The target is a DUF503 domain-containing protein from Planctomycetota.

Target sequence: MVLAILQFELLIPGAESLKDKRRVVNSLKDRLHREHQVSVAEVGLLDTPHAARMALALVTNDGRRAGQTLDRITTRLRALNEAELGDCSREILHDPKGEDSAPGPDGPDRSLDSEMLRRALDESEDAA

Starting binder sequence: SEEEEEREEEIEELEEMIKQAEEDLKQAKEMAEESSDTQKIAFIIYLIEEDINFLEIMLKEAKQ

Backbone model:
Amino acid sequence: MVLAILQFELLIPGAESLKDKRRVVNSLKDRLHREHQVSVAEVGLLDTPHAARMALALVTNDGRRAGQTLDRITTRLRALNEAELGDCSREILHDPKGEDSAPGPDGPDRSLDSEMLRRALDESEDAA
Amino acid sequence: SEEEEEREEEIEELEEMIKQAEEDLKQAKEMAEESSDTQKIAFIIYLIEEDINFLEIMLKEAKQ
Repeated sequence: MVLAILQFELLIPGAESLKDKRRVVNSLKDRLHREHQVSVAEVGLLDTPHAARMALALVTNDGRRAGQTLDRITTRLRALNEAELGDCSREILHDPKGEDSAPGPDGPDRSLDSEMLRRALDESEDAA
Repeated sequence: SEEEEEREEEIEELEEMIKQAEEDLKQAKEMAEESSDTQKIAFIIYLIEEDINFLEIMLKEAKQ
């Protein structure tokens, strides 16, 4: 079992209000879910109309397939008409019971931003 | 009618997407019990839960 995260920033220069941004973000969330069966949420820059910090989660049985799916999503994000892709990072977590062989990173050593993760956890606690 | 068929297809698609996301949530929670990456997996669980909420809203709107 493999869990994957892709975090990315969108620039939405045509959005002059949070309503405008919400339309673009919701359309993207729906499209990505239908095309790649991933869970997508806005996780930062919530008060900024012309930018959004996004994250998505992928659950799969195959780590190689996870990387390919994230690559396809990144290509889609670079081709958006209403938004421009900014910073983008990924993390792939393997199930320890699944017994993958050699330890080691599969690419650039990027980890989740501790500040972004803390903010997401804080918002969840407030909603509870 | 064509409009009713399109609505029924969207409802079925949304229901399937919710079922898939609920299965993903179950698997992420099971992995969280055995992994040392508890904070990263908690973030993933949060993302899946937010996605389910979004899909349920879309499903309610499609049924109206």

All structures and binding effects described here were computed rather than measured.

## Trial 1: A32K

The substitution A32K, in the binder's first helix, was predicted to be advantageous. Neither alanine nor lysine made a steady contact with the target, so the contacts did not explain the gain. The A32K design became the baseline.

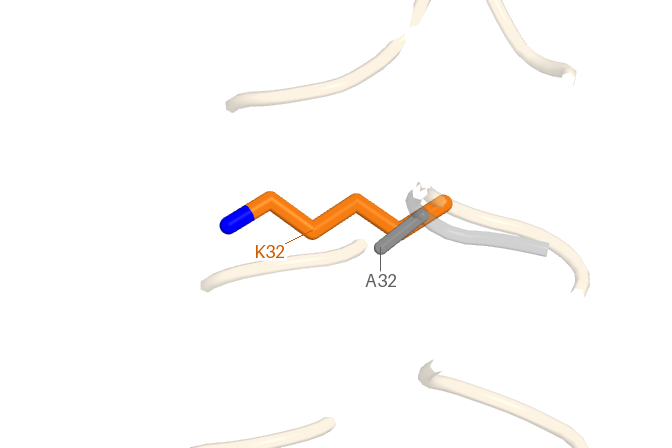
A32K, with no target residue near enough to draw; close-ups show the old side chain in gray, the new one in orange and target residues in blue. Dashes in these pictures mark polar contacts in a single prediction; the text follows the consensus of the predictions, so the two can differ.

## Trial 2: L55Q

In the binder's second helix, L55Q was predicted to be tolerated. Leucine had rested against target H33, whereas glutamine only grazed H33 and D30. Binder F43 and Y46 also lost contact with target A120 and S124. Since a polar side chain served about as well, the leucine's hydrophobic contact probably contributed little. The baseline kept L55.

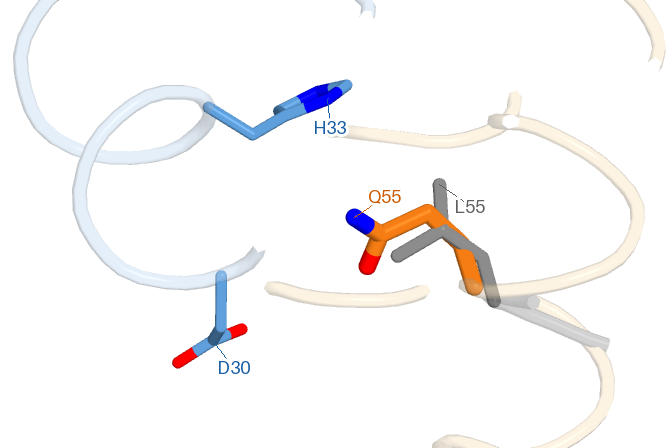
L55Q beside target D30 and H33.

## Trial 3: F54T

Predicted affinity fell sharply with F54T, also in the second helix. The phenylalanine ring had lain against N26 and K29 on a target helix, while the much shorter threonine scarcely reached K29. An aromatic ring can cover the nonpolar stem of a lysine, and losing that cover was a likely cause of the drop. The baseline retained F54.

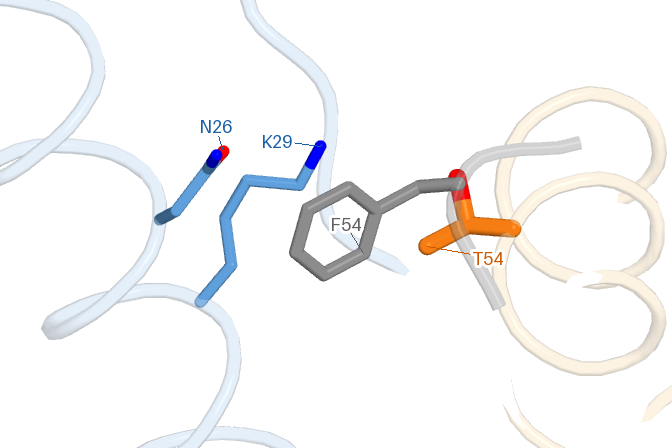
F54T with target N26 and K29.

## Trial 4: F54P

F54P produced a large predicted loss. Proline kept no steady contact with the target, giving up the packing against N26 and K29. It also lacks the backbone NH needed for helical hydrogen bonding, which may have added strain. Together with the threonine result, this suggested that the position needed a large side chain able to reach the target helix. The baseline was unchanged.

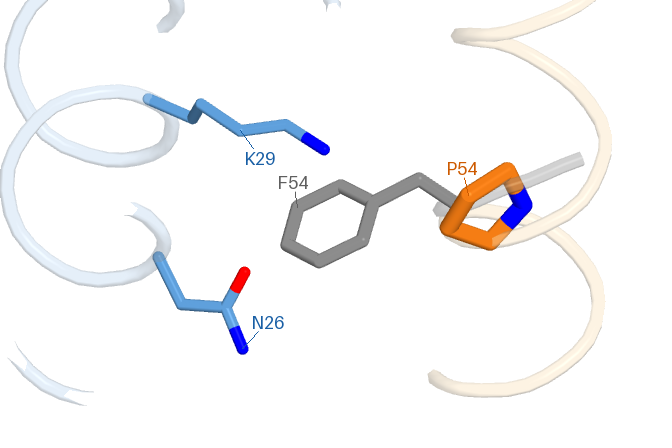
F54P alongside target N26 and K29.

## Trial 5: F43V

The modelled interaction got weaker with F43V, in the binder's second helix. Phenylalanine had reached target strand residues I5, Q7, V43 and A55, as well as L112, L117 and A120 near the target's C-terminus. Valine kept I5 and the C-terminal contacts and added M116, but lost Q7, V43 and A55.

The smaller side chain probably left this largely hydrophobic patch underfilled. Binder E50 also ended up near target E123, a potentially repulsive pairing. F43 stayed in the baseline.

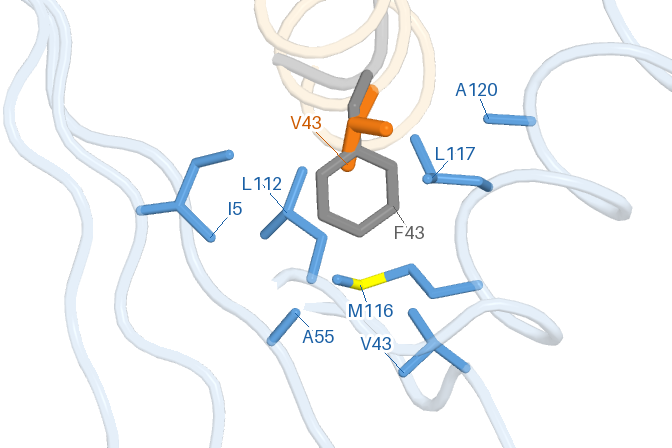
F43V among target I5, V43, A55, L112, M116, L117 and A120.

## Trial 6: E34R and E50D

Combining E34R in the first helix with E50D in the second gave a predicted gain. Binder E34 had lain against target K97, and the arginine replacing it formed a salt bridge with target D95, a natural partner for a positive charge. Binder E50 had only brushed target A41, whereas the shorter aspartate packed against A41 and formed a salt bridge with target K29.

Binder M31 and F43 gave up some packing, which the new charge pairs may have outweighed. This trial could not divide the credit between the substitutions, and both joined A32K in the baseline.

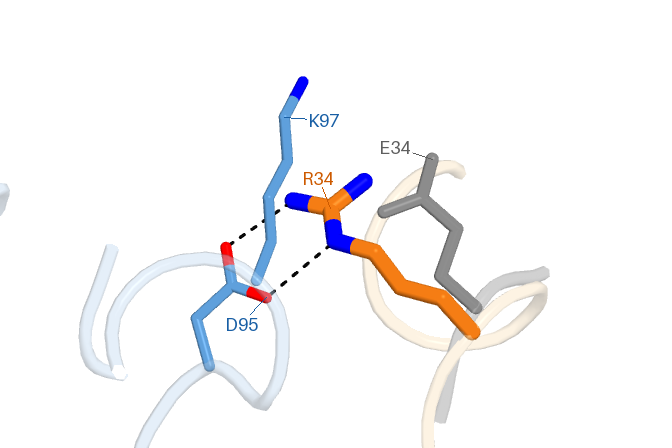
E34R with target D95 and K97.

## Trial 7: I48W

I48W, midway along the second helix, was predicted to be severely damaging. Isoleucine had contacted target S39. Tryptophan spread across target L3, S39, A57, L58 and V59 and made a hydrogen bond to S39, but its neighbours paid a price: binder L47 lost target A57, D50 lost its salt bridge with target K29, and D51 lost its own hydrogen bond to S39.

The bulky ring probably disturbed the seating of the helix, showing how a side chain can gain contacts while the interface as a whole suffers. I48 was retained.

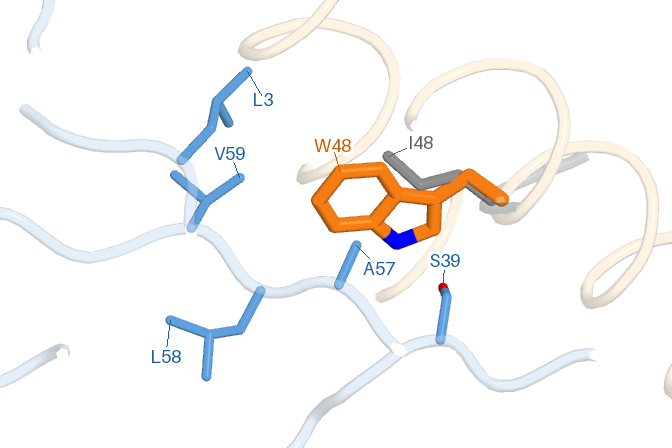
I48W against target L3, S39, A57, L58 and V59.

## Trial 8: K40A and F43Y

Predicted affinity dropped steeply when K40A and F43Y were made together in the second helix. Lysine had formed a salt bridge with target E91 and packed against E91 and L93, while alanine kept only L93. Tyrosine held on to target I5 but lost the phenylalanine's contacts with target V43 and A55.

Removing the charge pair could have been costly, as could bringing a hydroxyl group to a hydrophobic patch. Their effects could not be separated, and neither substitution was carried forward.

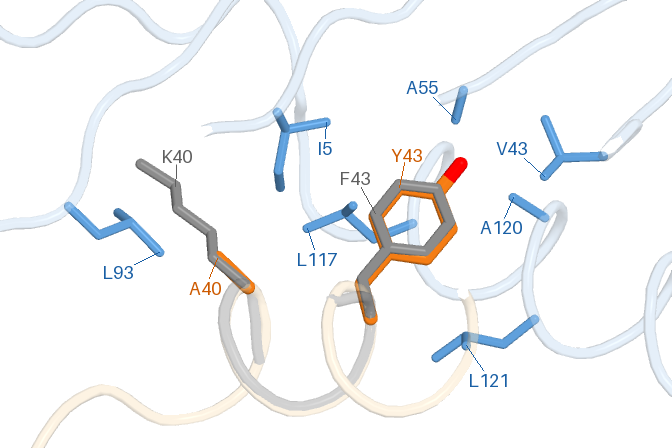
F43Y and K40A near target I5, V43, A55 and L93, with the old binder laid onto the new pose.

## Trial 9: T38K

T38K, at the start of the second helix, left predicted affinity essentially unchanged. Neither threonine nor lysine engaged the target steadily, so the added charge had no evident partner there. The baseline kept T38.

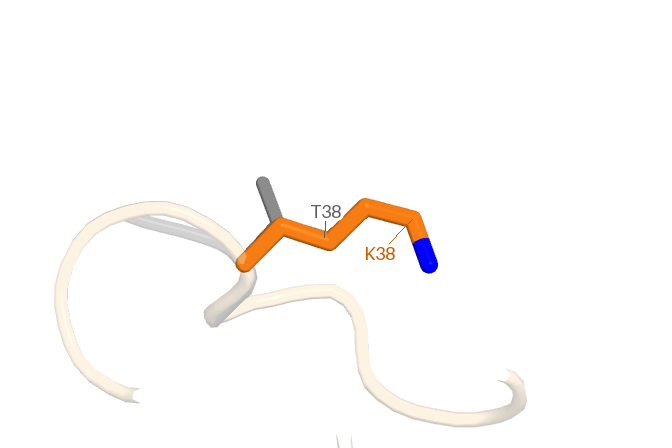
T38K, with no target residue close enough to be shown.

## Trial 10: E10T

A predicted loss followed E10T in the first helix. Glutamate had formed a salt bridge with target R34, while the short, neutral threonine made no steady contact. The result suggested that an acidic side chain facing this target arginine was useful, and E10 remained in the baseline.

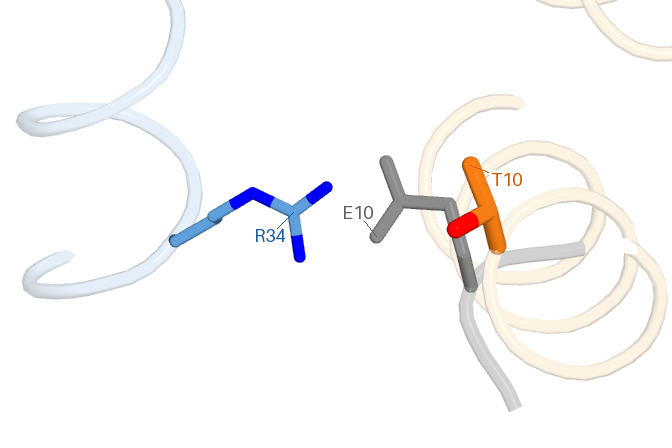
E10T near target R34.

## Trial 11: L14K

Predicted affinity rose with L14K, one turn further along the first helix. Leucine had made only glancing contact with target R34, whereas lysine formed a salt bridge with target D30. Binder Q20 also gained hydrogen bonds to target H33 and to the backbone of target Q37.

A long, positive side chain appeared to suit this charged face of the target helix better than a hydrophobic one, although the Q20 bonds may have shared in the gain. L14K was added to the baseline.

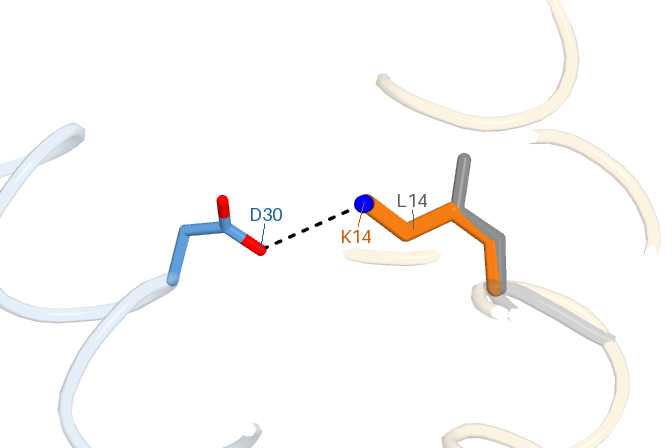
L14K with target D30, the old binder laid onto the new pose.

## Trial 12: L47I

L47I, in the second helix, was predicted to be damaging. Leucine had sat against target strand residues A55, L56 and A57, and isoleucine kept these while adding S39 and V40. In the first helix, however, binder Q20 lost its hydrogen bonds to target H33 and Q37.

Isoleucine branches closer to the backbone than leucine does, and this difference in shape may have shifted the binder enough to cost those bonds. The baseline retained L47.

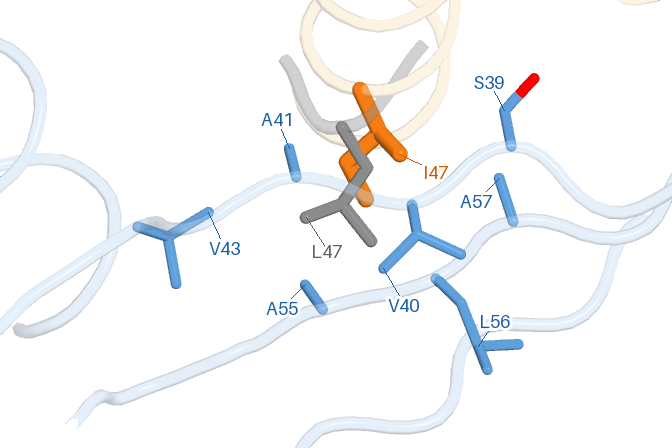
L47I with target S39, V40, A55, L56 and A57.

## Trial 13: K40R

The modelled interaction was about as strong after K40R as before. Arginine preserved the lysine's salt bridge with target E91, though not its packing against L93. Either long, positive side chain therefore seemed adequate for pairing with this glutamate. With no clear gain, the baseline kept K40.

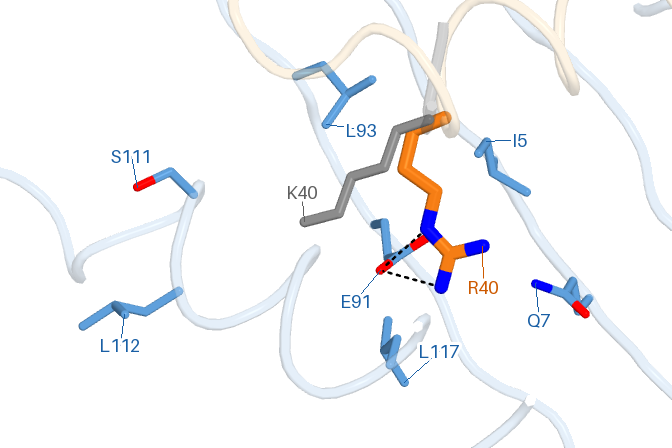
K40R near target E91 and L93.

## Trial 14: I41V

Shortening a second-helix side chain with I41V was predicted to be tolerated. Valine packed against target L3 as isoleucine had, although binder D37 lost its contact with target L93. A slightly smaller branched hydrophobic residue appeared sufficient here. I41 stayed in the baseline.

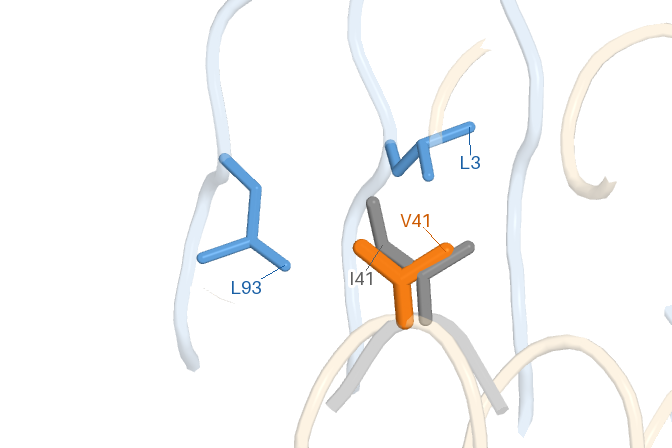
I41V beside target L3 and L93.

## Trial 15: F43L and I48H

Together, F43L and I48H made the modelled interaction much weaker. Leucine touched target I5 but no longer reached target V43 or A55, which valine and tyrosine at this position had also failed to contact. Histidine kept the isoleucine's contact with target S39 and added A57, bringing a polar ring against a nonpolar side chain.

Poorer filling at position 43 and an awkward ring at position 48 were both plausible causes, but neither was isolated. The baseline took neither substitution.

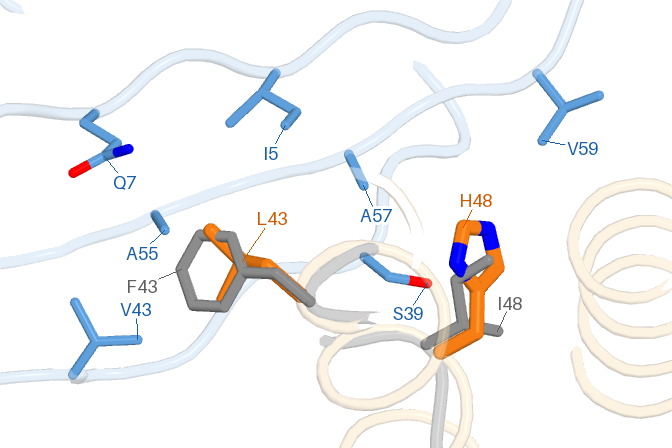
F43L and I48H with target I5, S39, V43, A55 and A57.

## Trial 16: Y46I

Predicted affinity fell with Y46I in the second helix. Tyrosine had only skimmed target V43, and isoleucine packed against target L117 instead. Binder L47 and D51 gained some packing, but F43 lost target V43 and Q20 lost its hydrogen bonds to target H33 and Q37.

Because the tyrosine made so little direct contact, the loss may have come from this wider rearrangement. Y46 was kept.

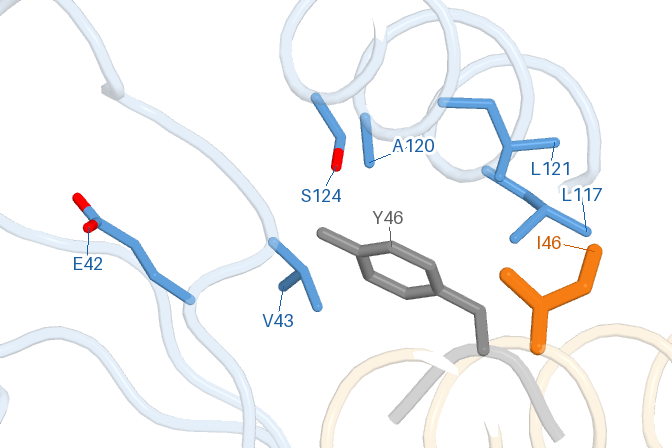
Y46I near target V43 and L117.

## Trial 17: D50E

Restoring the starting residue with D50E brought a predicted loss. Aspartate had paired with target K29 and packed against A41, while glutamate lost the salt bridge and made only marginal contact with A41. Binder Q20 again lost its bonds to target H33 and Q37.

The charge was the same, so the shorter side chain probably placed its carboxylate better. This supported a contribution from E50D in trial 6, while leaving the separate effect of E34R unknown. The baseline retained D50.

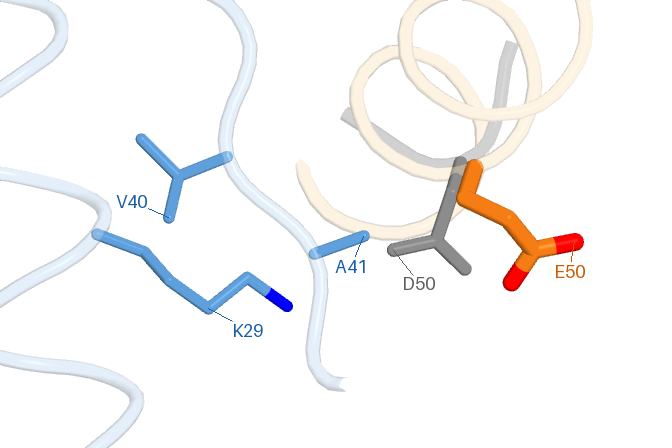
D50E with target K29, V40 and A41.

## Trial 18: L55P

L55P was predicted to be highly damaging. Leucine had only a light contact with target H33 in this baseline, and proline had no steady contact at all. Despite some new packing by binder L47 and D51, K14 lost its salt bridge with target D30 and Q20 lost its hydrogen bonds.

Glutamine had been tolerated here, so distortion of the second helix by proline was a likelier explanation than removal of the leucine side chain. The baseline was unchanged.

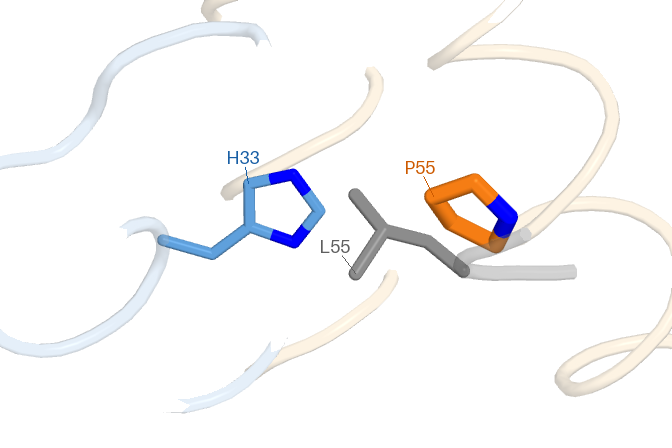
L55P near target H33.

## The final design

The best design was the baseline reached in trial 11, carrying L14K, A32K, E34R and E50D. Its predicted affinity was far higher than that of the starting binder, and its interface was modelled with confidence.

Final binder sequence: SEEEEEREEEIEEKEEMIKQAEEDLKQAKEMKERSSDTQKIAFIIYLIEDDINFLEIMLKEAKQ

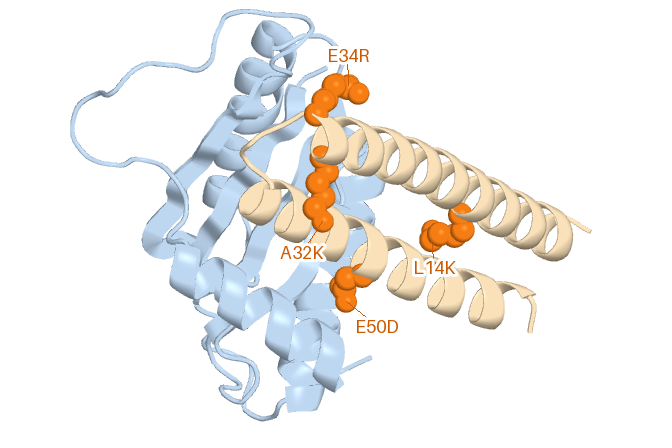
The final complex, with the target in pale blue, the binder in pale orange and the side chains that differ from the start as orange spheres.

## What the predictions favor

The predictions favor a closely fitted hydrophobic surface against the target's strands. Binder F43 covered target I5, V43 and A55, L47 covered A55 through A57, and I48 sat against S39. Phenylalanine, leucine and isoleucine, respectively, did best among the residues tried at those positions. Binder position 41 accepted isoleucine or valine against target L3, while M31 and I44 supplied nearby packing that was never varied. Against target N26 and K29, position 54 favored the large phenylalanine ring.

Around this surface, the predictions favor complementary charges: lysine at binder position 14 for target D30, lysine or arginine at 40 for target E91, and aspartate rather than glutamate at 50 for target K29. Arginine at binder position 34 paired with target D95, though it was never tested alone. Acidic residues suited target R34, which paired with binder E13 in the final model and with E10 earlier. Hydrogen bonds from binder Q20 to target H33 and Q37, and from D51 to target H33 and S39, appear worth preserving, as does tyrosine at position 46.

The changes to avoid are proline within the second helix, smaller side chains at 43 or 54, and tryptophan at 48. More generally, the predictions disfavor gaining local packing at the expense of salt bridges and hydrogen bonds elsewhere in the interface.